# Mutating a minibinder against a ClbS/DfsB family protein

The starting design is a 70-residue minibinder that lays two helices across a ClbS/DfsB family four-helix bundle protein from Chloroflexota. Nothing here has been tested experimentally: structures and outcomes alike are model predictions.

Target: MDREELLKQMHAGRERLNEALGRVDESRMTVPVLPNDWSVKDLVAHIGWWEQRITGLYTVLSRGELPGADNDMPVDALNARVYAENRDRSLAEVVRDERDAYQALLWLAESAPDDDLFNPDRFAWTEGEPFVRWIISNTYGHYDEHLPDLLVWLNT

Starting design: RKLTPEEREEQIESYKKYFGKMFKRFFKRFEQLLEEGDEDDEEEEEELVEKFMNNFEALMESFLDFLKKN

Folding the sequences together gives this model.
Amino acid sequence: MDREELLKQMHAGRERLNEALGRVDESRMTVPVLPNDWSVKDLVAHIGWWEQRITGLYTVLSRGELPGADNDMPVDALNARVYAENRDRSLAEVVRDERDAYQALLWLAESAPDDDLFNPDRFAWTEGEPFVRWIISNTYGHYDEHLPDLLVWLNT
Amino acid sequence: RKLTPEEREEQIESYKKYFGKMFKRFFKRFEQLLEEGDEDDEEEEEELVEKFMNNFEALMESFLDFLKKN
Repeated sequence: MDREELLKQMHAGRERLNEALGRVDESRMTVPVLPNDWSVKDLVAHIGWWEQRITGLYTVLSRGELPGADNDMPVDALNARVYAENRDRSLAEVVRDERDAYQALLWLAESAPDDDLFNPDRFAWTEGEPFVRWIISNTYGHYDEHLPDLLVWLNT
Repeated sequence: RKLTPEEREEQIESYKKYFGKMFKRFFKRFEQLLEEGDEDDEEEEEELVEKFMNNFEALMESFLDFLKKN
């Protein structure tokens, strides 16, 4: 994978997510229609939190620093905390924060050195995996994990 | 919802994995700083130890919270 392919896939994944979200009536965004009693708002908050975490991780690794605990904690514990912390936030805040988090990751993908993204040995913390794997897993890879549930609901 | 015994064991194993990674990464970084050995490294070592302690506390609090609820 190179930068051109990464950006192509990021844009395509974003289009898939935005197309599905655009089909959700605003009055339904806060109704718990998804598995585990999640609303679409809860899903957007969840996606946005994971996106923003990766920009922070890159910054810390680029400085040669030890990443914080949120980068080495069980996923279920993080997801439960994020759900609880964001449940009472307004829809507008949640949507804005997710959009900002994605744009920060897109800028990172556009501007970071190729070595930072694609060299599997660039950061010891990633233990032989290229950093781009974290970008993929927290953008289009992550959207594709949730899209089936959203699309099933939209087609009922 | 209440976890099954199997689900609870999986979560405990996940915490054990992350504690192990945290110690491994800390000591790897600490050994690198010791090998670089100059006067400025003392402040870097103290900062690394402080960061590790904060991370350990956060992971332990998460684990104790999990045990309390399950």

On the binder's first helix, Gln11 hydrogen-bonds to target Asp76, while Ser14, Tyr15 and Tyr18 gather around target Pro74. Binder Arg25 forms salt bridges with target Asp72 and Glu127, and binder Lys24 also pairs with Glu127. The second helix runs along the target from Leu66 to Met73. Each step is compared with the baseline, the best design so far.

## Step 1

Following the mutations tyrosine 15 to histidine and lysine 51 to methionine, the binder is predicted to bind far more weakly. The original side chains rest on target Pro74 and Leu66, respectively. The variant cannot be placed reliably, and either mutation could be responsible.

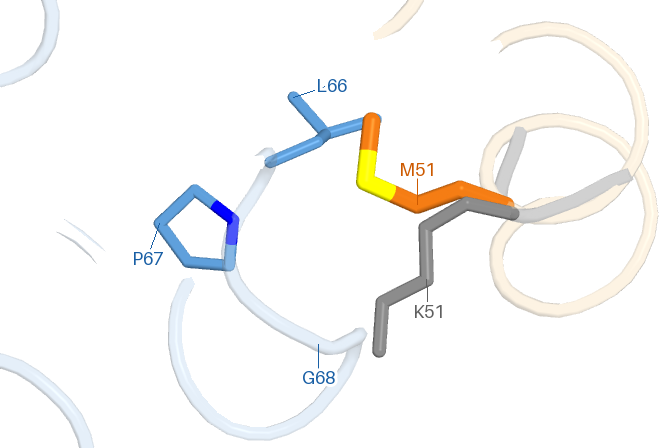
Lysine 51 to methionine, overlaid on the earlier pose near target Leu66, Pro67 and Gly68, with the old side chain gray, the new one orange and target residues blue. Each close-up shows one of several predicted models, with close polar atoms joined by dashes; the text follows the consensus of the predictions, so the two can differ.

## Step 2

In silico, affinity falls sharply with arginine 25 to asparagine plus arginine 29 to glutamine. Binder Arg25 ties together target Asp72, Trp125 and Glu127, whereas Arg29 only grazes target Gly64. No dependable pose emerges; the lost salt bridges are a plausible, unproven cause.

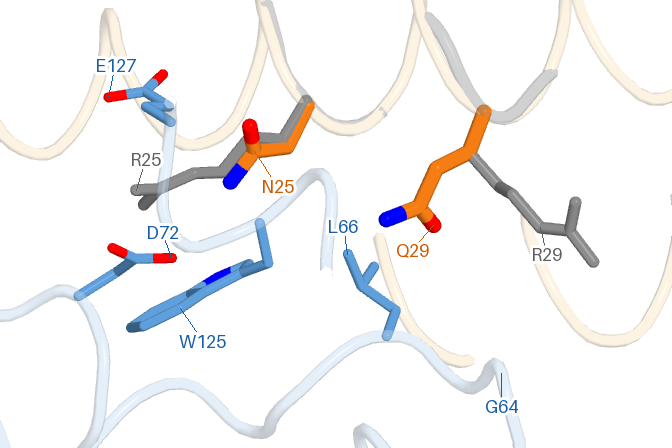
Arginine 25 to asparagine and arginine 29 to glutamine, overlaid on the earlier pose near target Asp72, Trp125 and Glu127.

## Step 3

The phenylalanine 30 to tyrosine form is predicted to grip much less tightly. Binder Phe30 has no lasting target contact, so the interface offers no explanation. The added hydroxyl might disturb the binder's own packing.

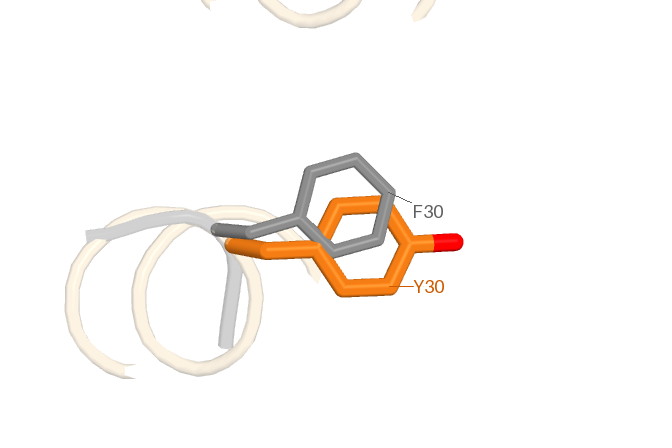
Phenylalanine 30 to tyrosine, overlaid on the earlier pose, with no target residue nearby.

## Step 4

Relative to the baseline, glutamine 11 to arginine with leucine 59 to lysine gives a far poorer predicted binder, without a reliable pose. Binder Gln11 had bonded to target Asp76, and Leu59 had leaned on target Met73. A charge beside that greasy methionine may be costly, but the mutations are not separated.

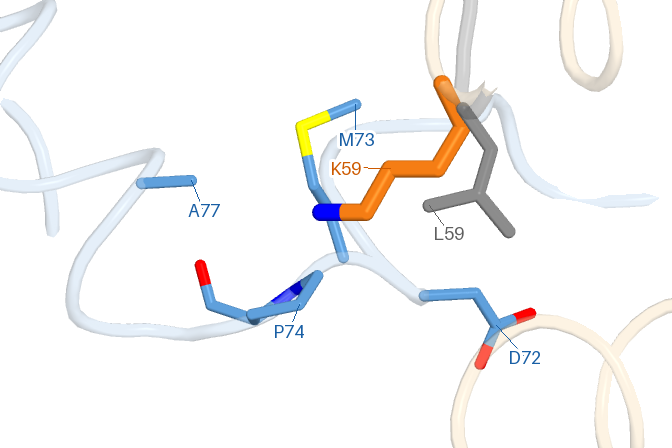
Leucine 59 to lysine, overlaid on the earlier pose near target Met73 and Ala77.

## Step 5

For glutamine 32 to arginine, predicted binding is down steeply. Binder Gln32 makes no consistent target contact in this design, and the variant's placement is uncertain, so the contacts leave the drop unexplained.

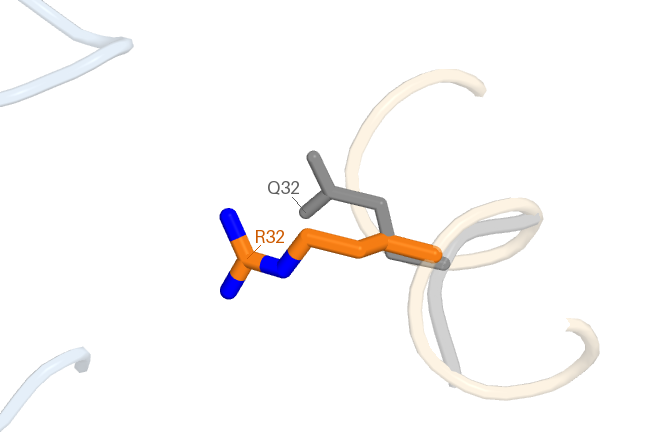
Glutamine 32 to arginine, overlaid on the earlier pose, with no target residue nearby.

## Step 6

Following tyrosine 18 to serine, the binder is expected to bind more strongly. The ring had covered target Asp72, Met73 and Pro74. Serine keeps the Pro74 contact and hydrogen-bonds to the Asp72 backbone, while binder Met22 now reaches Asp72. The smaller side chain probably lets the helix settle closer. This becomes the baseline.

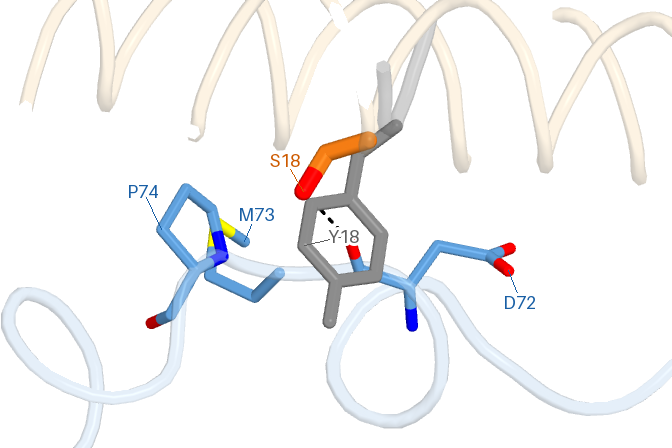
Tyrosine 18 to serine, with target Asp72, Met73 and Pro74.

## Step 7

The methionine 22 to tyrosine variant's computed affinity declines greatly. Binder Met22 lies against target Asp72, and with tyrosine no convincing pose is found. A rigid ring may not fit where a flexible chain does.

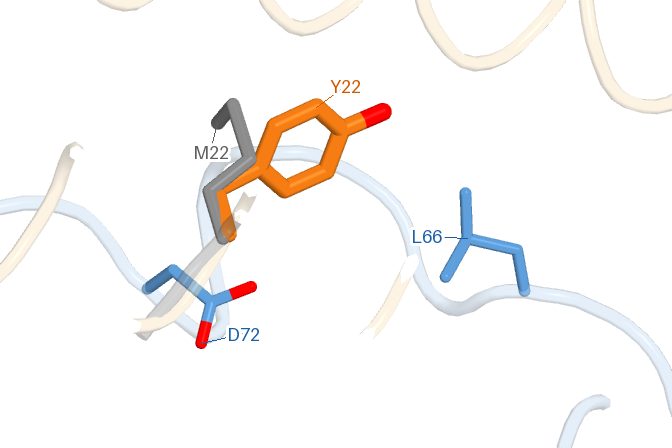
Methionine 22 to tyrosine, with target Leu66 and Asp72.

## Step 8

The arginine 25 to asparagine form has a far looser predicted grip and no settled pose. Arginine pairs with target Asp72 and engages both the side of Trp125 and its backbone. Short, neutral asparagine presumably cannot span these, and this mutation could by itself account for step 2.

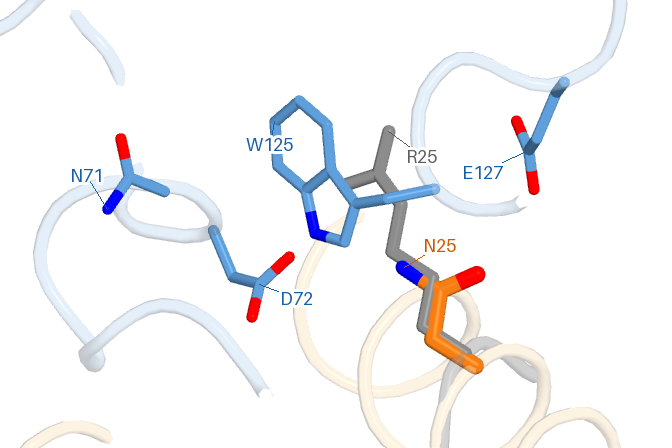
Arginine 25 to asparagine, overlaid on the earlier pose near target Asp72, Trp125 and Glu127.

## Step 9

Serine 62 to isoleucine makes a much poorer binder than the baseline in the model. Serine sits against target Met73. Isoleucine ought to suit a methionine chemically, but the variant cannot be positioned reliably, suggesting too little room.

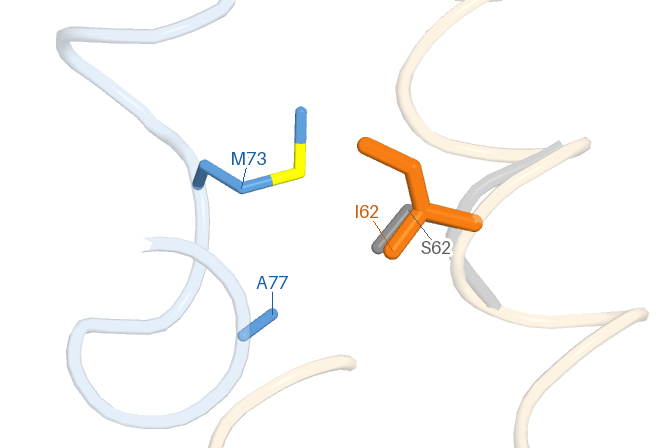
Serine 62 to isoleucine, overlaid on the earlier pose near target Met73 and Ala77.

## Step 10

The prediction for arginine 29 to glutamine is essentially flat. Glutamine retains arginine's hydrogen bond to the target Gly64 backbone, adds one to the Glu65 backbone and touches Leu66. Binder Arg25 and Gln32 also gain contacts, without net benefit. The charge here seems dispensable, and the baseline stays.

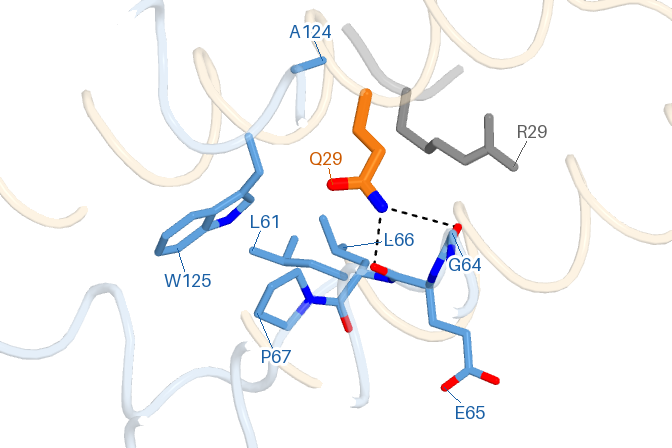
Arginine 29 to glutamine, with target Gly64, Glu65 and Leu66.

## Step 11

With arginine 29 to valine, modelled binding is stronger. Valine gives up the bond to target Gly64 and nestles against Leu66 and Trp125, a hydrophobic patch that likely prefers a compact nonpolar partner. Binder Met22 gains target Ala69, while binder Arg25 trades its backbone bond from target Trp125 to Asn71 and leans on Glu127. Valine joins Ser18 in the baseline.

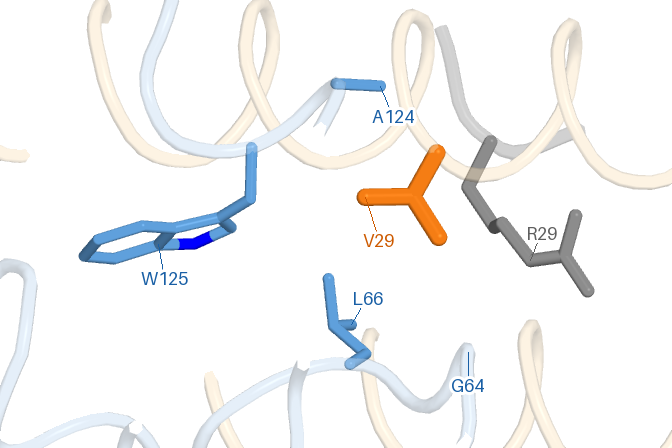
Arginine 29 to valine, with target Gly64, Leu66 and Trp125.

## Step 12

In silico, the lysine 51 to glutamine variant loses much of its affinity. Glutamine still lies on target Leu66 and even bonds to its backbone. Elsewhere, however, binder Lys24 loses its salt bridge to target Glu127, and binder Gln11 and Met22 lose packing on target Asp76 and Ala69. The local gain may come at the price of shifting the first helix.

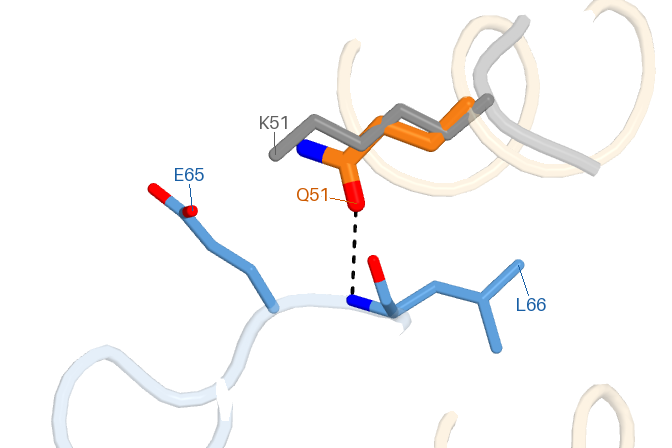
Lysine 51 to glutamine, with target Glu65 and Leu66.

## Step 13

The tyrosine 15 to arginine form is predicted to hold on far less tightly, with no trustworthy pose. Tyrosine lies against target Pro74. Aromatic rings pack well on proline, and a flexible, charged chain is probably a poor substitute.

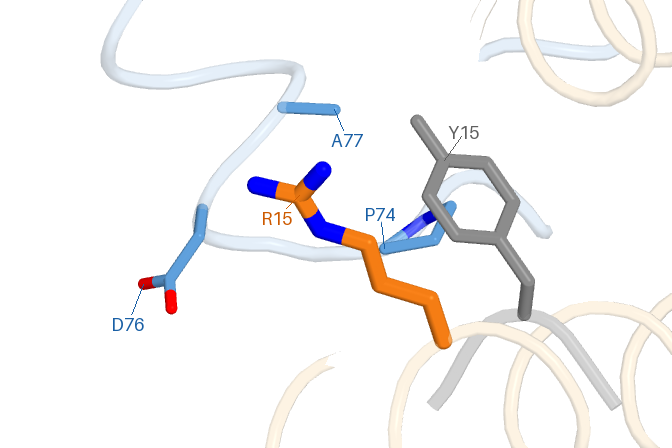
Tyrosine 15 to arginine, overlaid on the earlier pose near target Pro74, Asp76 and Ala77.

## Step 14

Against the baseline, serine 14 to phenylalanine with tyrosine 15 to aspartate yields a much poorer predicted binder. Binder Ser14 only brushes target Pro74, while Tyr15 rests on it. The pose becomes uncertain. Losing tyrosine fits steps 1 and 13, although phenylalanine's bulk could contribute.

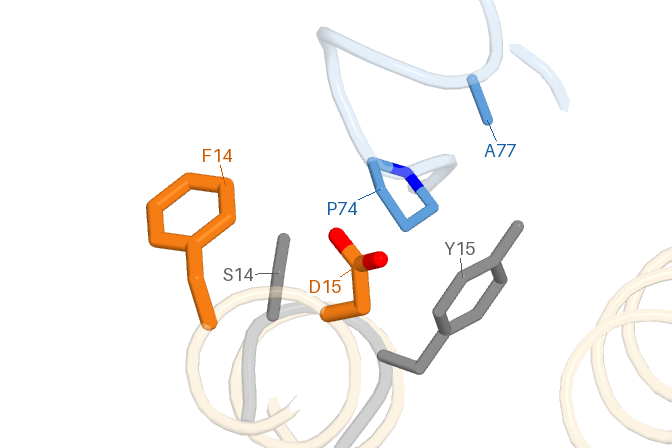
Serine 14 to phenylalanine and tyrosine 15 to aspartate, overlaid on the earlier pose near target Pro74 and Ala77.

## Step 15

For lysine 51 to glutamine with serine 62 to valine, computed binding is far down, with no clear pose. The original residues touch target Leu66 and Met73, respectively. The glutamine was already costly alone, so valine's share is unknown.

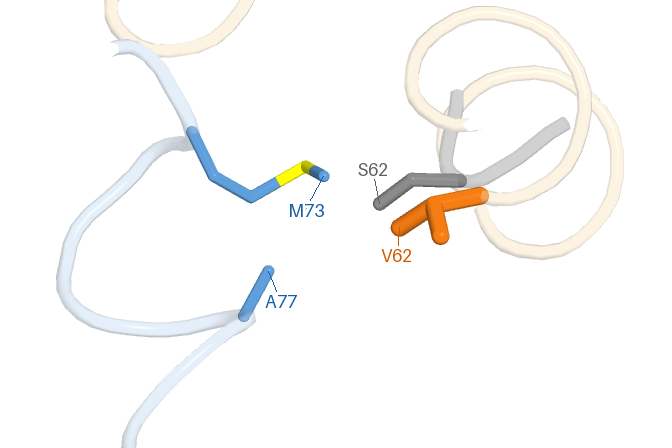
Serine 62 to valine, overlaid on the earlier pose near target Met73 and Ala77.

## Step 16

Following lysine 24 to arginine and glutamine 32 to arginine, predicted binding is stronger. Binder Arg24 preserves the salt bridge to target Glu127. Arg32 stays against target Ala124 but moves glutamine's backbone hydrogen bond from there to Asp121, and binder Lys21 now meets target Asp72.

Neither mutation can be credited alone. Unlike in step 5, position 32 already touches the target, which may be why arginine is now accommodated. Both enter the baseline.

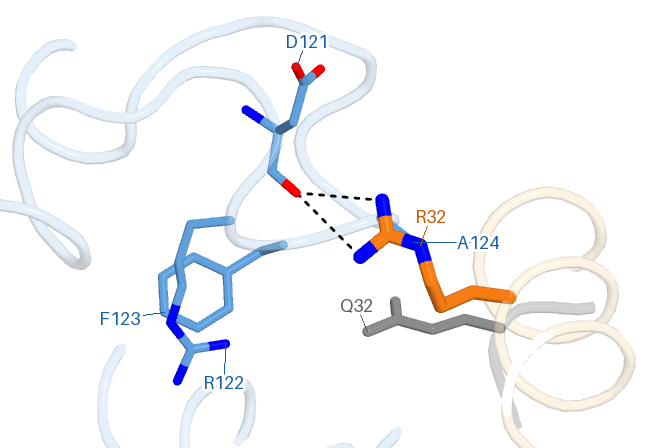
Glutamine 32 to arginine, with target Asp121, Arg122, Phe123 and Ala124.

## Step 17

The lysine 28 to alanine variant's computed affinity is on par with the baseline. Both side chains touch target Ala124, so lysine's length and charge seem to add little. The mutation is not kept.

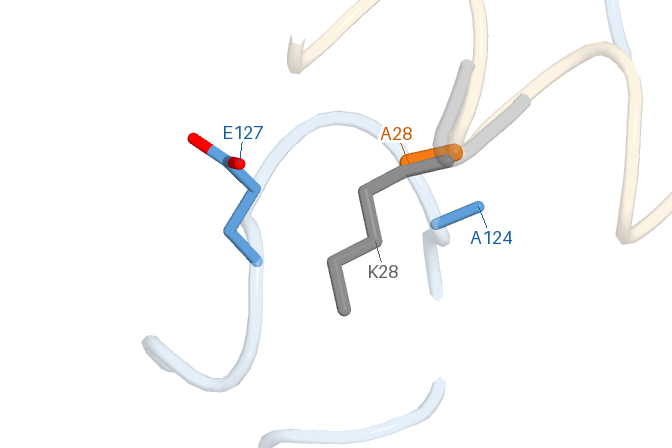
Lysine 28 to alanine, with target Ala124 and Glu127.

## Step 18

The serine 14 to aspartate form is expected to grip about as tightly. Serine skims target Pro74; aspartate puts a negative charge near target Asp76, and binder Gln11 loses its hydrogen bond there. This edge of the interface appears forgiving. Serine stays.

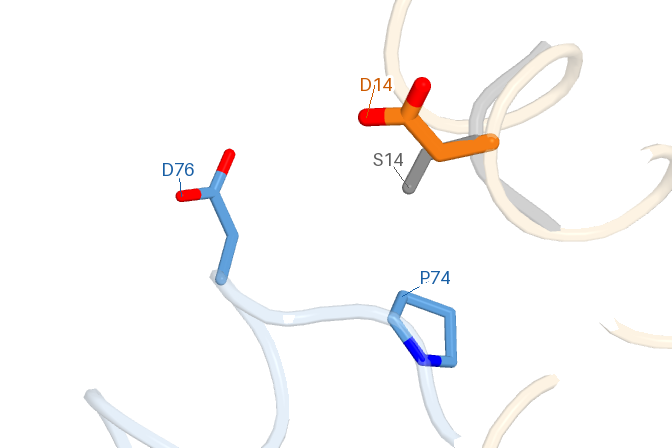
Serine 14 to aspartate, with target Pro74 and Asp76.

## Step 19

Alanine 58 to isoleucine gives a predicted binder roughly equivalent to the baseline. Alanine hardly reaches target Ala69 and Met73. Isoleucine rests properly on Ala69, but apparently gains too little to matter, and is not adopted.

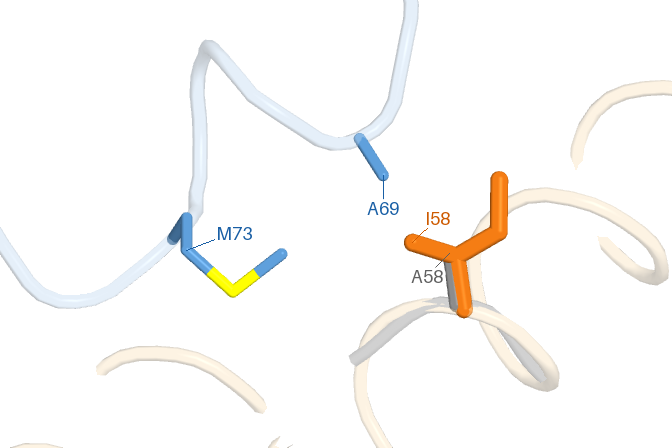
Alanine 58 to isoleucine, with target Ala69 and Met73.

## What the target wants

The best design, from step 16, carries Ser18, Arg24, Val29 and Arg32. It is predicted to bind far better than the start, with a confidently modelled interface.

Final design: RKLTPEEREEQIESYKKSFGKMFRRFFKVFERLLEEGDEDDEEEEEELVEKFMNNFEALMESFLDFLKKN

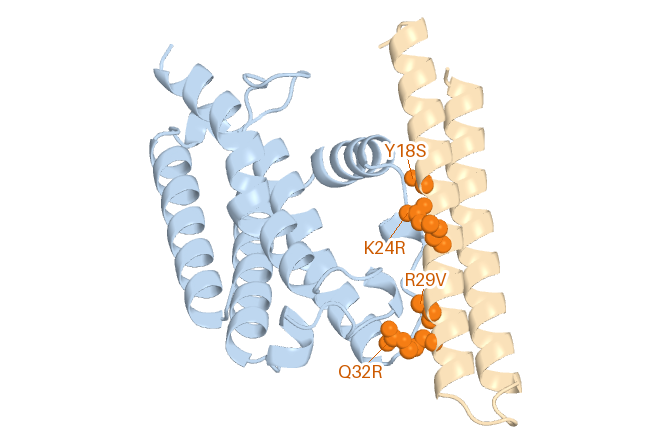
The final complex, with the target pale blue, the binder pale orange and side chains that differ from the start as orange spheres.

Along the binder's first helix, the predictions favor tyrosine at 15 against target Pro74, a small hydrogen-bonding residue at 18, flexible methionine at 22, and a compact hydrophobe at 29 against target Leu66 and Trp125. They favor arginine at 25 to bridge target Asp72 and Glu127. Arginines at 24 and 32 are supported only as a pair, with Ser18 and Val29 already present.

On the second helix, they favor keeping lysine at 51 beside target Leu66 and small serine at 62 beside Met73. Binder Leu48, Asn55 and Leu59 complete that face, though none is tested alone. Binder positions 14, 28 and 58 tolerate the single mutations tried.

The predictions argue against charge at 15, a bulky ring at 18 or 22, a short neutral residue at 25, tyrosine at 30, glutamine at 51 and isoleucine at 62. An added contact is not enough on its own: it has to leave the rest of the interface well seated.